# Redesigning a nanobody against a YdhG-like protein

The target is a YdhG-like domain-containing protein from Micrococcales.

Target sequence: MAPFETVEAYLSALSGPSRDAVERLRATILAELPGAEERISYGIPAFFVDGRVAMYVAGWKGHVSVYPIPEGDEAYAAETAPYVAGRGTLKFPLSAPLPLELVARTARLHLNRVRGTGQPAG

Starting nanobody, numbered sequentially: QVQLQESGGGLVQAGGSLRLSCKASGINVYLDIRTWYRQAPGKERELVALIMEGGGSRTVDSVKGRFTISRDNVQNTVYLEMNNLKPEDTAVYYCNAFSLSTMEDYWGQGTQVTVSS

Structure prediction before any mutation:
Amino acid sequence: MAPFETVEAYLSALSGPSRDAVERLRATILAELPGAEERISYGIPAFFVDGRVAMYVAGWKGHVSVYPIPEGDEAYAAETAPYVAGRGTLKFPLSAPLPLELVARTARLHLNRVRGTGQPAG
Amino acid sequence: QVQLQESGGGLVQAGGSLRLSCKASGINVYLDIRTWYRQAPGKERELVALIMEGGGSRTVDSVKGRFTISRDNVQNTVYLEMNNLKPEDTAVYYCNAFSLSTMEDYWGQGTQVTVSS
């Protein structure tokens, strides 16, 4: 039995508010990661670019999250600080507007890291 | 370096309970996602439950209301409380830990759970 073989099956199992939030995060991330492959990895949706995982999203009872937190400049770190949970989680409560532009920047940072590590300056 | 060790499996009568443990040692990276899988004879390995360091946990529908996942970050141990066990829960149970910072995962060797009628 494979209850979450696809991202669509995963979304179908979420509550309405959680599903809506994950769908909005997913759309935002895909817009920044052209050609990304989506699949379930470790029980949650993952986005792969050039065969490497760039990031994860997940929906929970009262929040949605993206993983991991990429390194960014000082402004990015300050803007993400209210959402940091643990060491690798940006956590967004469902009771508040989703910071979709911040999610888009997060996706761009992950894209740069995945493609930057594949093509070093040397 | 990171090693996971499952324990708590065994033979139990249907309707009984077991508590599985997965202790992590040799930890040199943060373990963000902890997951229990199981594999019954002749079947593919399937996800059972997961728990995130930053909050959130989930169990699959087939065990919902019967199994509970929890984690103790001080002891680096994840638990699977299994209640009202059924013969179809018979499987080898594996724990997995995944580090979001390194994108590496680690697997335990598995612990057998056998539920007799």
């Amino acid at each position: 039995m494979a209850p979450f073989e696809t991202v669509e099956a995963y979304l179908s199992a979420l509550s309405g508010p959680s599903r809506d939030a994950v769908e909005r995060l997913r759309a935002t991330i895909l817009a920044e990661l052209p050609g990304a492959e989506e699949r379930i990895s470790y029980g949650i949706p993952a986005f792969f670019v050039d065969g490497r995982v760039a990031m994860y999203v997940a929906g929970w009872k009262g929040h949605v999250s993206v993983y991991p937190i990429p390194e960014g400049d000082e402004a990015y770190a300050a803007e993400t600080a209210p959402y940091v949970a643990g060491r690798g989680t940006l956590k967004f409560p469902l009771s508040a507007p989703l910071p979709l532009e911040l999610v888009a920047r997060t996706a761009r940072l992950h894209l740069n890291r995945v493609r930057g590590t594949g093509q070093p300056a040397g | 370096q990171v090693q996971l060790q499952e324990s708590g499996g065994g033979l139990v009568q249907a309707g009984g309970s077991l508590r599985l443990s997965c202790k992590a040692s040799g930890i040199n990276v943060y373990l963000d996602i902890r997951t229990w899988y199981r594999q019954a004879p002749g079947k593919e390995r399937e996800l059972v439950a997961l728990i995130m360091e930053g909050g959130g946990s989930r169990t699959v529908d087939s065990v919902k209301g019967r199994f509970t996942i929890s984690r103790d970050n001080v002891q680096n141990t994840v638990y699977l409380e299994m209640n009202n066990l059924k013969p179809e829960d018979t499987a080898v149970y594996y724990c997995n830990a995944f580090s979001l910072s390194t994108m590496e995962d680690y697997w335990g060797q598995g612990t057998q759970v056998t539920v007799s009628s």

Every structure and binding outcome here comes from computation, not experiment.

## Step 1: S to T at position 57, N to D at position 96, L to F at position 100

Binder S57 grazes target W60, N96 rests on target Y42, and L100 lies against target Y56 and Y67. What does replacing them do?

Result: Predicted binding is reduced. T57 still grazes W60 and F100 adds target P68, but D96 loses Y42, which may outweigh that gain.

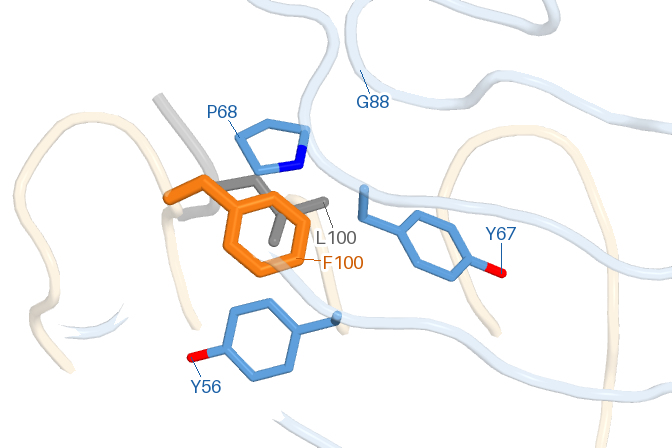
L to F at position 100 near target Y56, Y67 and P68, with the old side chain gray, the new orange and target residues blue. These views use one predicted model apiece and draw its polar contacts as dashes; the text counts only contacts that most of the models share.

## Step 2: G to I at position 56

Binder G56, in CDR2, brushes target W60 and H63. How does a branched hydrocarbon fare here?

Result: The variant is far inferior by the score, with no reliable pose. Isoleucine may be too bulky or too nonpolar for this spot.

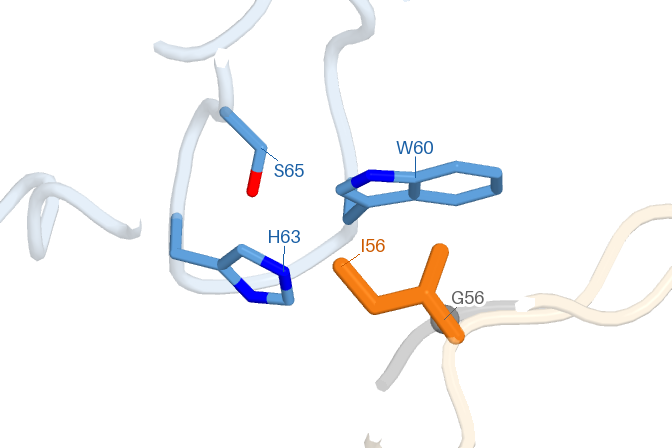
G to I at position 56, laid onto the earlier pose beside target W60, H63 and S65.

## Step 3: G to L at position 56

Leucine branches farther from the backbone. What happens when it replaces the same glycine beside target W60 and H63?

Result: This is a poorer predicted binder. L56 meets W60, but the pose shifts and binder L50 loses that ring. A hydrocarbon may suit the nearby polar groups poorly.

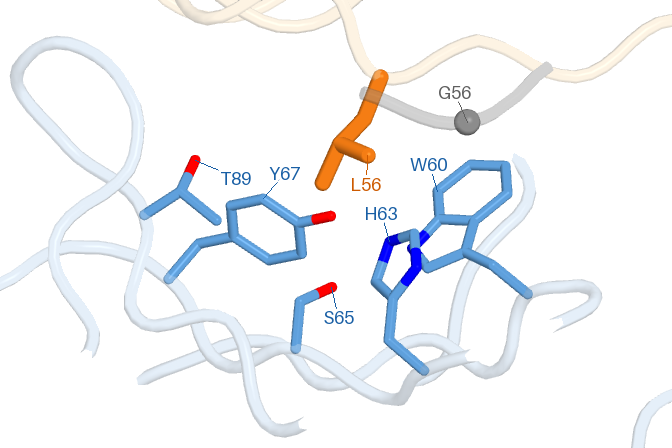
G to L at position 56 near target W60, H63, S65 and Y67.

## Step 4: G to Y at position 54, F to W at position 98, D to M at position 105

Binder G54 skims target A85, T89 and K91. In CDR3, F98 presses on target Y42 and Y56, while D105 hydrogen-bonds to Y42. How do larger residues compare?

Result: The calculation strongly disfavors them and finds no dependable pose. Crowding or a missing hydrogen bond could be responsible.

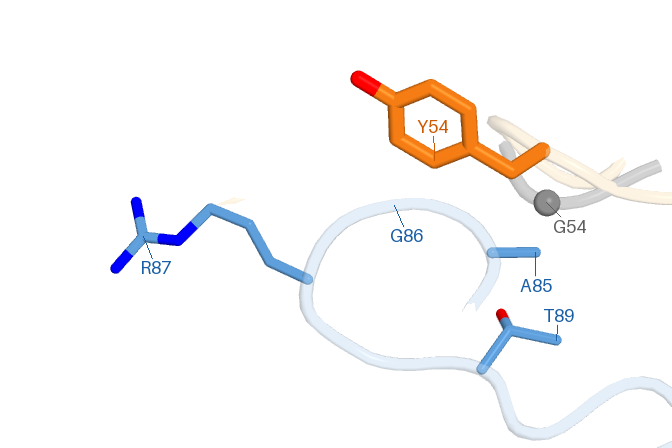
G to Y at position 54 near target A85, G86, R87 and T89.

## Step 5: Y to D at position 30, R to K at position 58, D to Y at position 105

Binder Y30 leans on target R87, R58 on target Y10, and D105 hydrogen-bonds to target Y42. What follows from rearranging the charges?

Result: The variant is expected to be a weaker binder. D30 forms a salt bridge with R87, but K58 trades Y10 for target W60, and Y105 only grazes Y42. The bridge apparently cannot offset the losses.

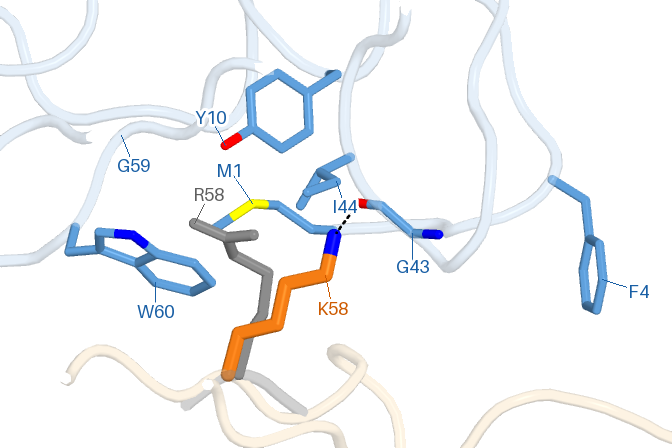
R to K at position 58 near target F4, Y10 and W60.

## Step 6: G to A at position 55, R to S at position 58, D to N at position 105

Binder G55 lightly touches target W60 and H63, R58 contacts target Y10, and D105 bonds to target Y42. How does this combination fare?

Result: Predicted binding is greatly reduced. The pose is too uncertain for contacts to explain why.

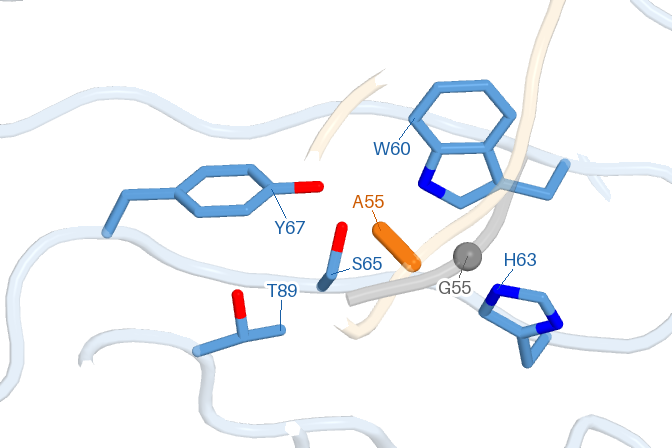
G to A at position 55 near target W60, H63 and S65.

## Step 7: G to P at position 54, R to G at position 58

Binder G54 skims target A85, T89 and K91, and R58 reaches target Y10. What comes of stiffening one position and loosening the other?

Result: The pair is far inferior by the score, without a trustworthy pose. Proline may distort the loop, and glycine removes arginine's reach.

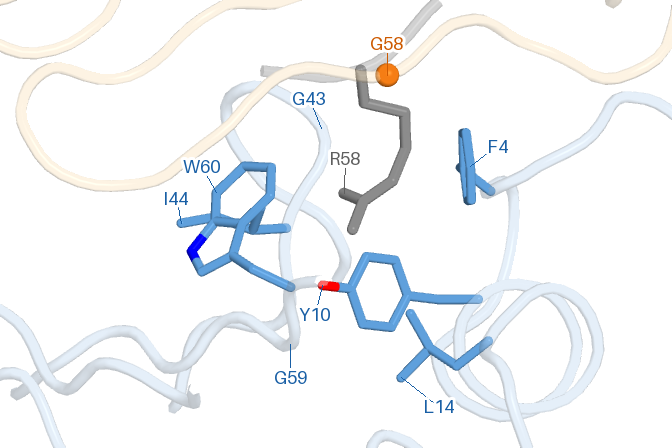
R to G at position 58 near target F4, Y10 and W60.

## Step 8: R to I at position 58, N to T at position 96, F to M at position 98

Binder R58 contacts target Y10, N96 target Y42, and F98 both Y42 and target Y56. How do the replacements compare?

Result: The calculation disfavors them. I58 moves to target W60, T96 makes no lasting contact, and M98 keeps only Y42. Thinner packing on the tyrosines is a plausible cause.

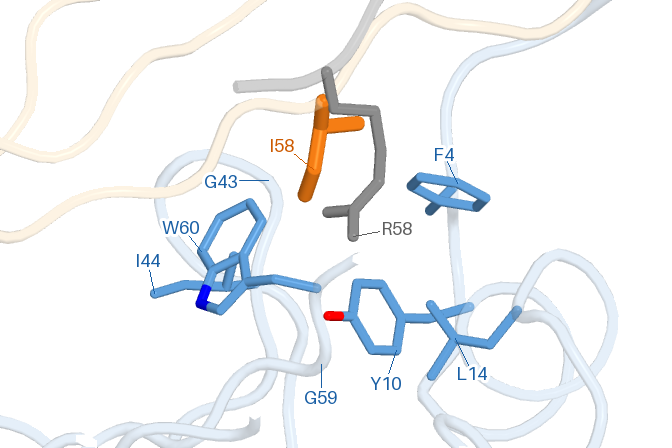
R to I at position 58 near target Y10, I44 and W60.

## Step 9: Y to G at position 30, T to R at position 35, F to L at position 98

Binder Y30 rests on target R87, T35 brushes target Y42, and F98 spans target Y42 and Y56. What happens when two rings go and an arginine arrives?

Result: This is a much poorer predicted binder, with no settled pose. Lost aromatic packing or crowding near Y42 might explain it.

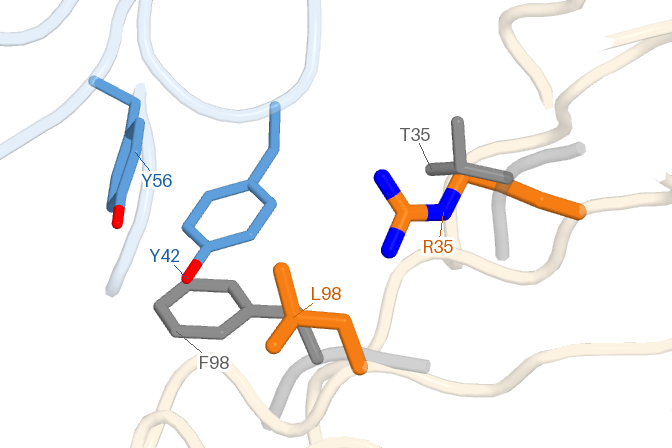
F to L at position 98 and T to R at position 35 beside target Y42 and Y56.

## Step 10: E to D at position 53, S to D at position 99, D to E at position 105

Binder E53 skims target A85, G86 and R87, S99 has no stable contact, and D105 hydrogen-bonds to target Y42. What do these acidic substitutions do?

Result: Predicted binding is improved, and all three mutations enter the running best. D53 hydrogen-bonds to the R87 backbone, E105 keeps the Y42 bond, and D99 stays unengaged. Binder L47 also meets target P3. The backbone bond may help, though no mutation is isolated.

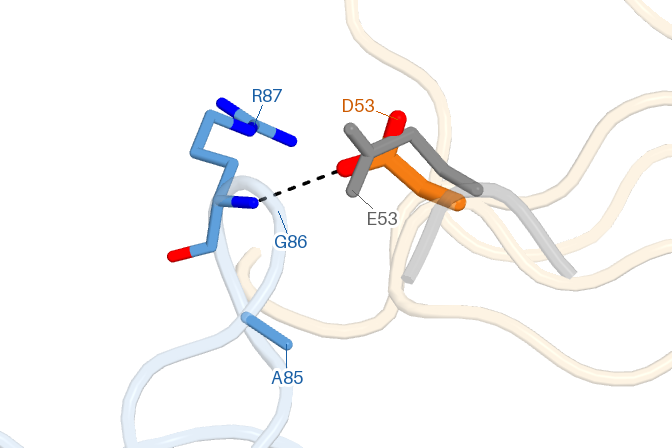
E to D at position 53 beside target A85, G86 and R87.

## Step 11: M to N at position 103

Binder M103 lies against target V53. How does a shorter, polar residue compare?

Result: Predicted binding is essentially unchanged, so the running best keeps methionine. N103 only brushes target V53 and Y56, suggesting this packing contributes little.

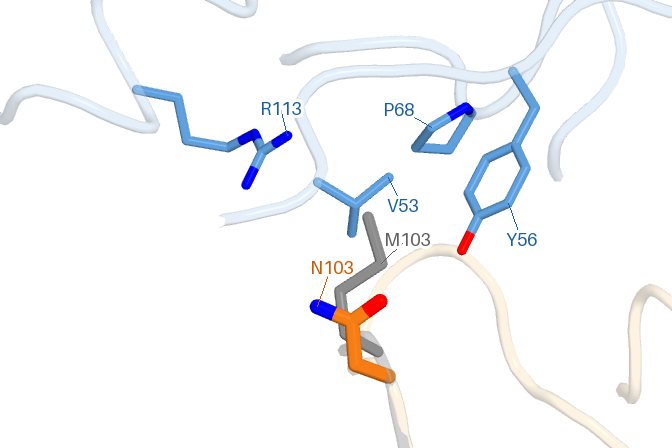
M to N at position 103 near target V53, Y56 and P68.

## Step 12: D to T at position 32, L to F at position 50

Binder D32 grazes target G88, while L50 sits against target G43 and W60. What is the effect of removing a charge and adding a ring?

Result: The variant is expected to be a far weaker binder and has no credible pose. Phenylalanine may crowd the site, but threonine could also be responsible.

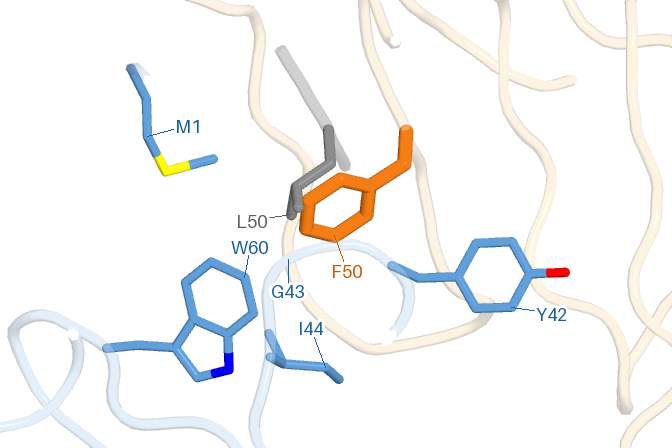
L to F at position 50 near target Y42, G43 and W60.

## Step 13: G to D at position 56

Binder G56 still only brushes target W60 and H63. How does a carboxylate fare there?

Result: Aspartate is favored by the calculation and joins the running best. D56 hydrogen-bonds to target W60, H63, S65 and Y67. Binder I33 and T35 gain packing on target Y42, although L50 and M52 lose it on W60. Unlike isoleucine and leucine, aspartate can accept hydrogen bonds, which probably explains the difference.

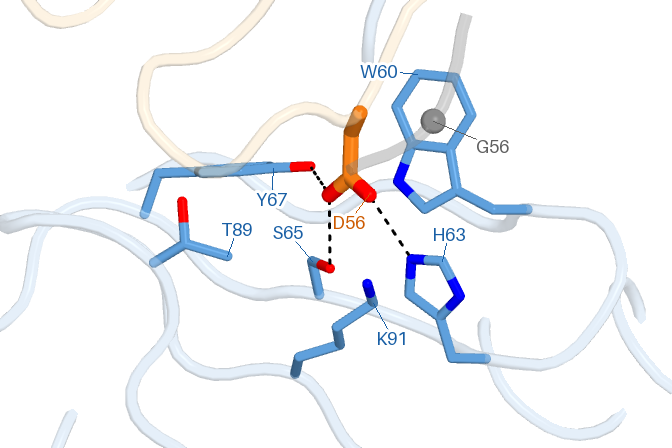
G to D at position 56 among target W60, H63, S65 and Y67.

## Step 14: D to E at position 53, G to D at position 54

Binder D53 now hydrogen-bonds to target T89 and the backbone of R87 and G88, while G54 skims target A85, G86 and T89. What does lengthening both do?

Result: The pair is superior by the score and is carried forward. E53 keeps those bonds, adds the T89 backbone and lies against G86 and R87. D54 rests on A85 and T89. Fuller coverage of this loop seems to outweigh losses elsewhere, including the bond from binder D56 to target S65.

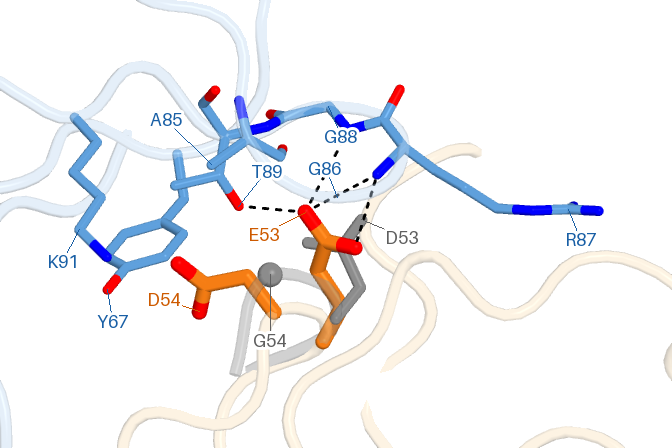
D to E at position 53 and G to D at position 54 along target A85 through T89.

## Step 15: L to Q at position 50, R to K at position 58, M to Y at position 103

Binder L50 grazes target Y42, G43, I44 and W60. R58 lies on target F4 and W60 and bonds to the G59 backbone, while M103 contacts target V53 and P68. How do the substitutes perform?

Result: Predicted binding is sharply reduced. Q50 and K58 hydrogen-bond to the backbone of target Y42 and G43 respectively, and Y103 to target R113. These bonds apparently cannot replace arginine's contacts and the packing lost elsewhere.

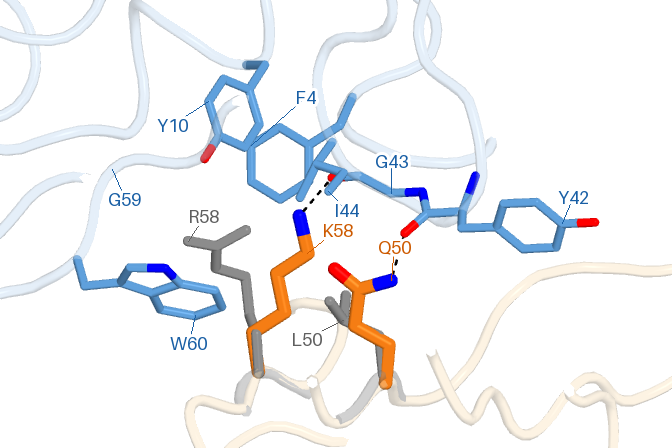
R to K at position 58 and L to Q at position 50 near target F4, Y42, G43 and W60.

## Step 16: E to D at position 53, D to S at position 56, F to V at position 98

Binder E53 grips target G86 through T89, D56 hydrogen-bonds to target W60 and H63, and F98 covers target Y42, V53 and Y56. What do smaller residues do?

Result: The calculation strongly disfavors the trio. D53 loses the T89 backbone bond, S56 the W60 bond, and V98 keeps only Y42. These losses probably add up.

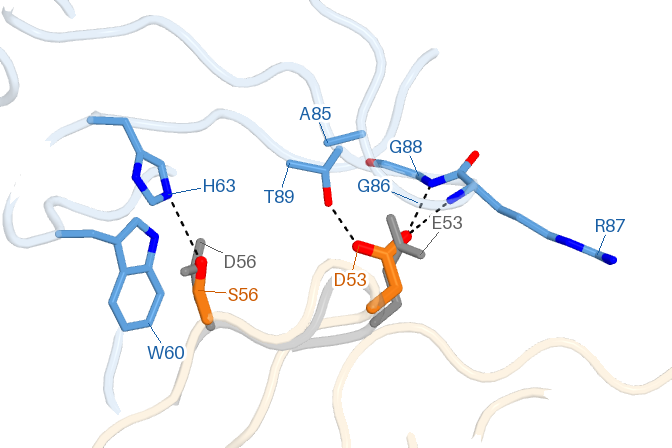
E to D at position 53 and D to S at position 56 near target W60, H63, R87 and T89.

## The overall best design

The design from step 14 is a far better predicted binder than the start, with a confidently modelled interface. It carries D54, D56, D99 and E105, with position 53 back at its original glutamate.

Final sequence: QVQLQESGGGLVQAGGSLRLSCKASGINVYLDIRTWYRQAPGKERELVALIMEDGDSRTVDSVKGRFTISRDNVQNTVYLEMNNLKPEDTAVYYCNAFDLSTMEEYWGQGTQVTVSS

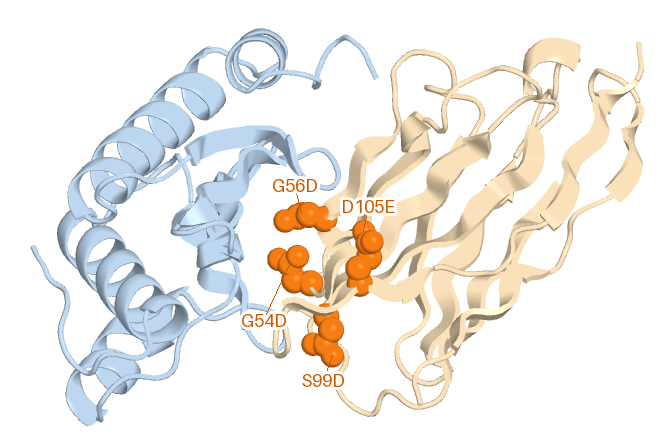
The final complex, with the target pale blue, the binder pale orange and side chains differing from the start as orange spheres.

## What this target wants

The predictions favor an acidic CDR2. The clearest evidence is for binder D56, a short hydrogen-bond acceptor facing target W60 and H63. Binder E53 and D54, favored as a pair, engage the target loop from A85 to T89.

They also favor keeping binder F98 against target Y42 and Y56, an acid at binder position 105 to bond with Y42, and binder R58 across target F4 and W60. This evidence is less direct, since these positions only change alongside others. Binder I33, M52 and L100 supply further hydrophobic packing, while position 103 tolerates asparagine.

The calculations argue against isoleucine or leucine at binder position 56 and, more tentatively, against tyrosine or proline at 54 and replacing L50. New polar contacts that come at the expense of established ones are also disfavored.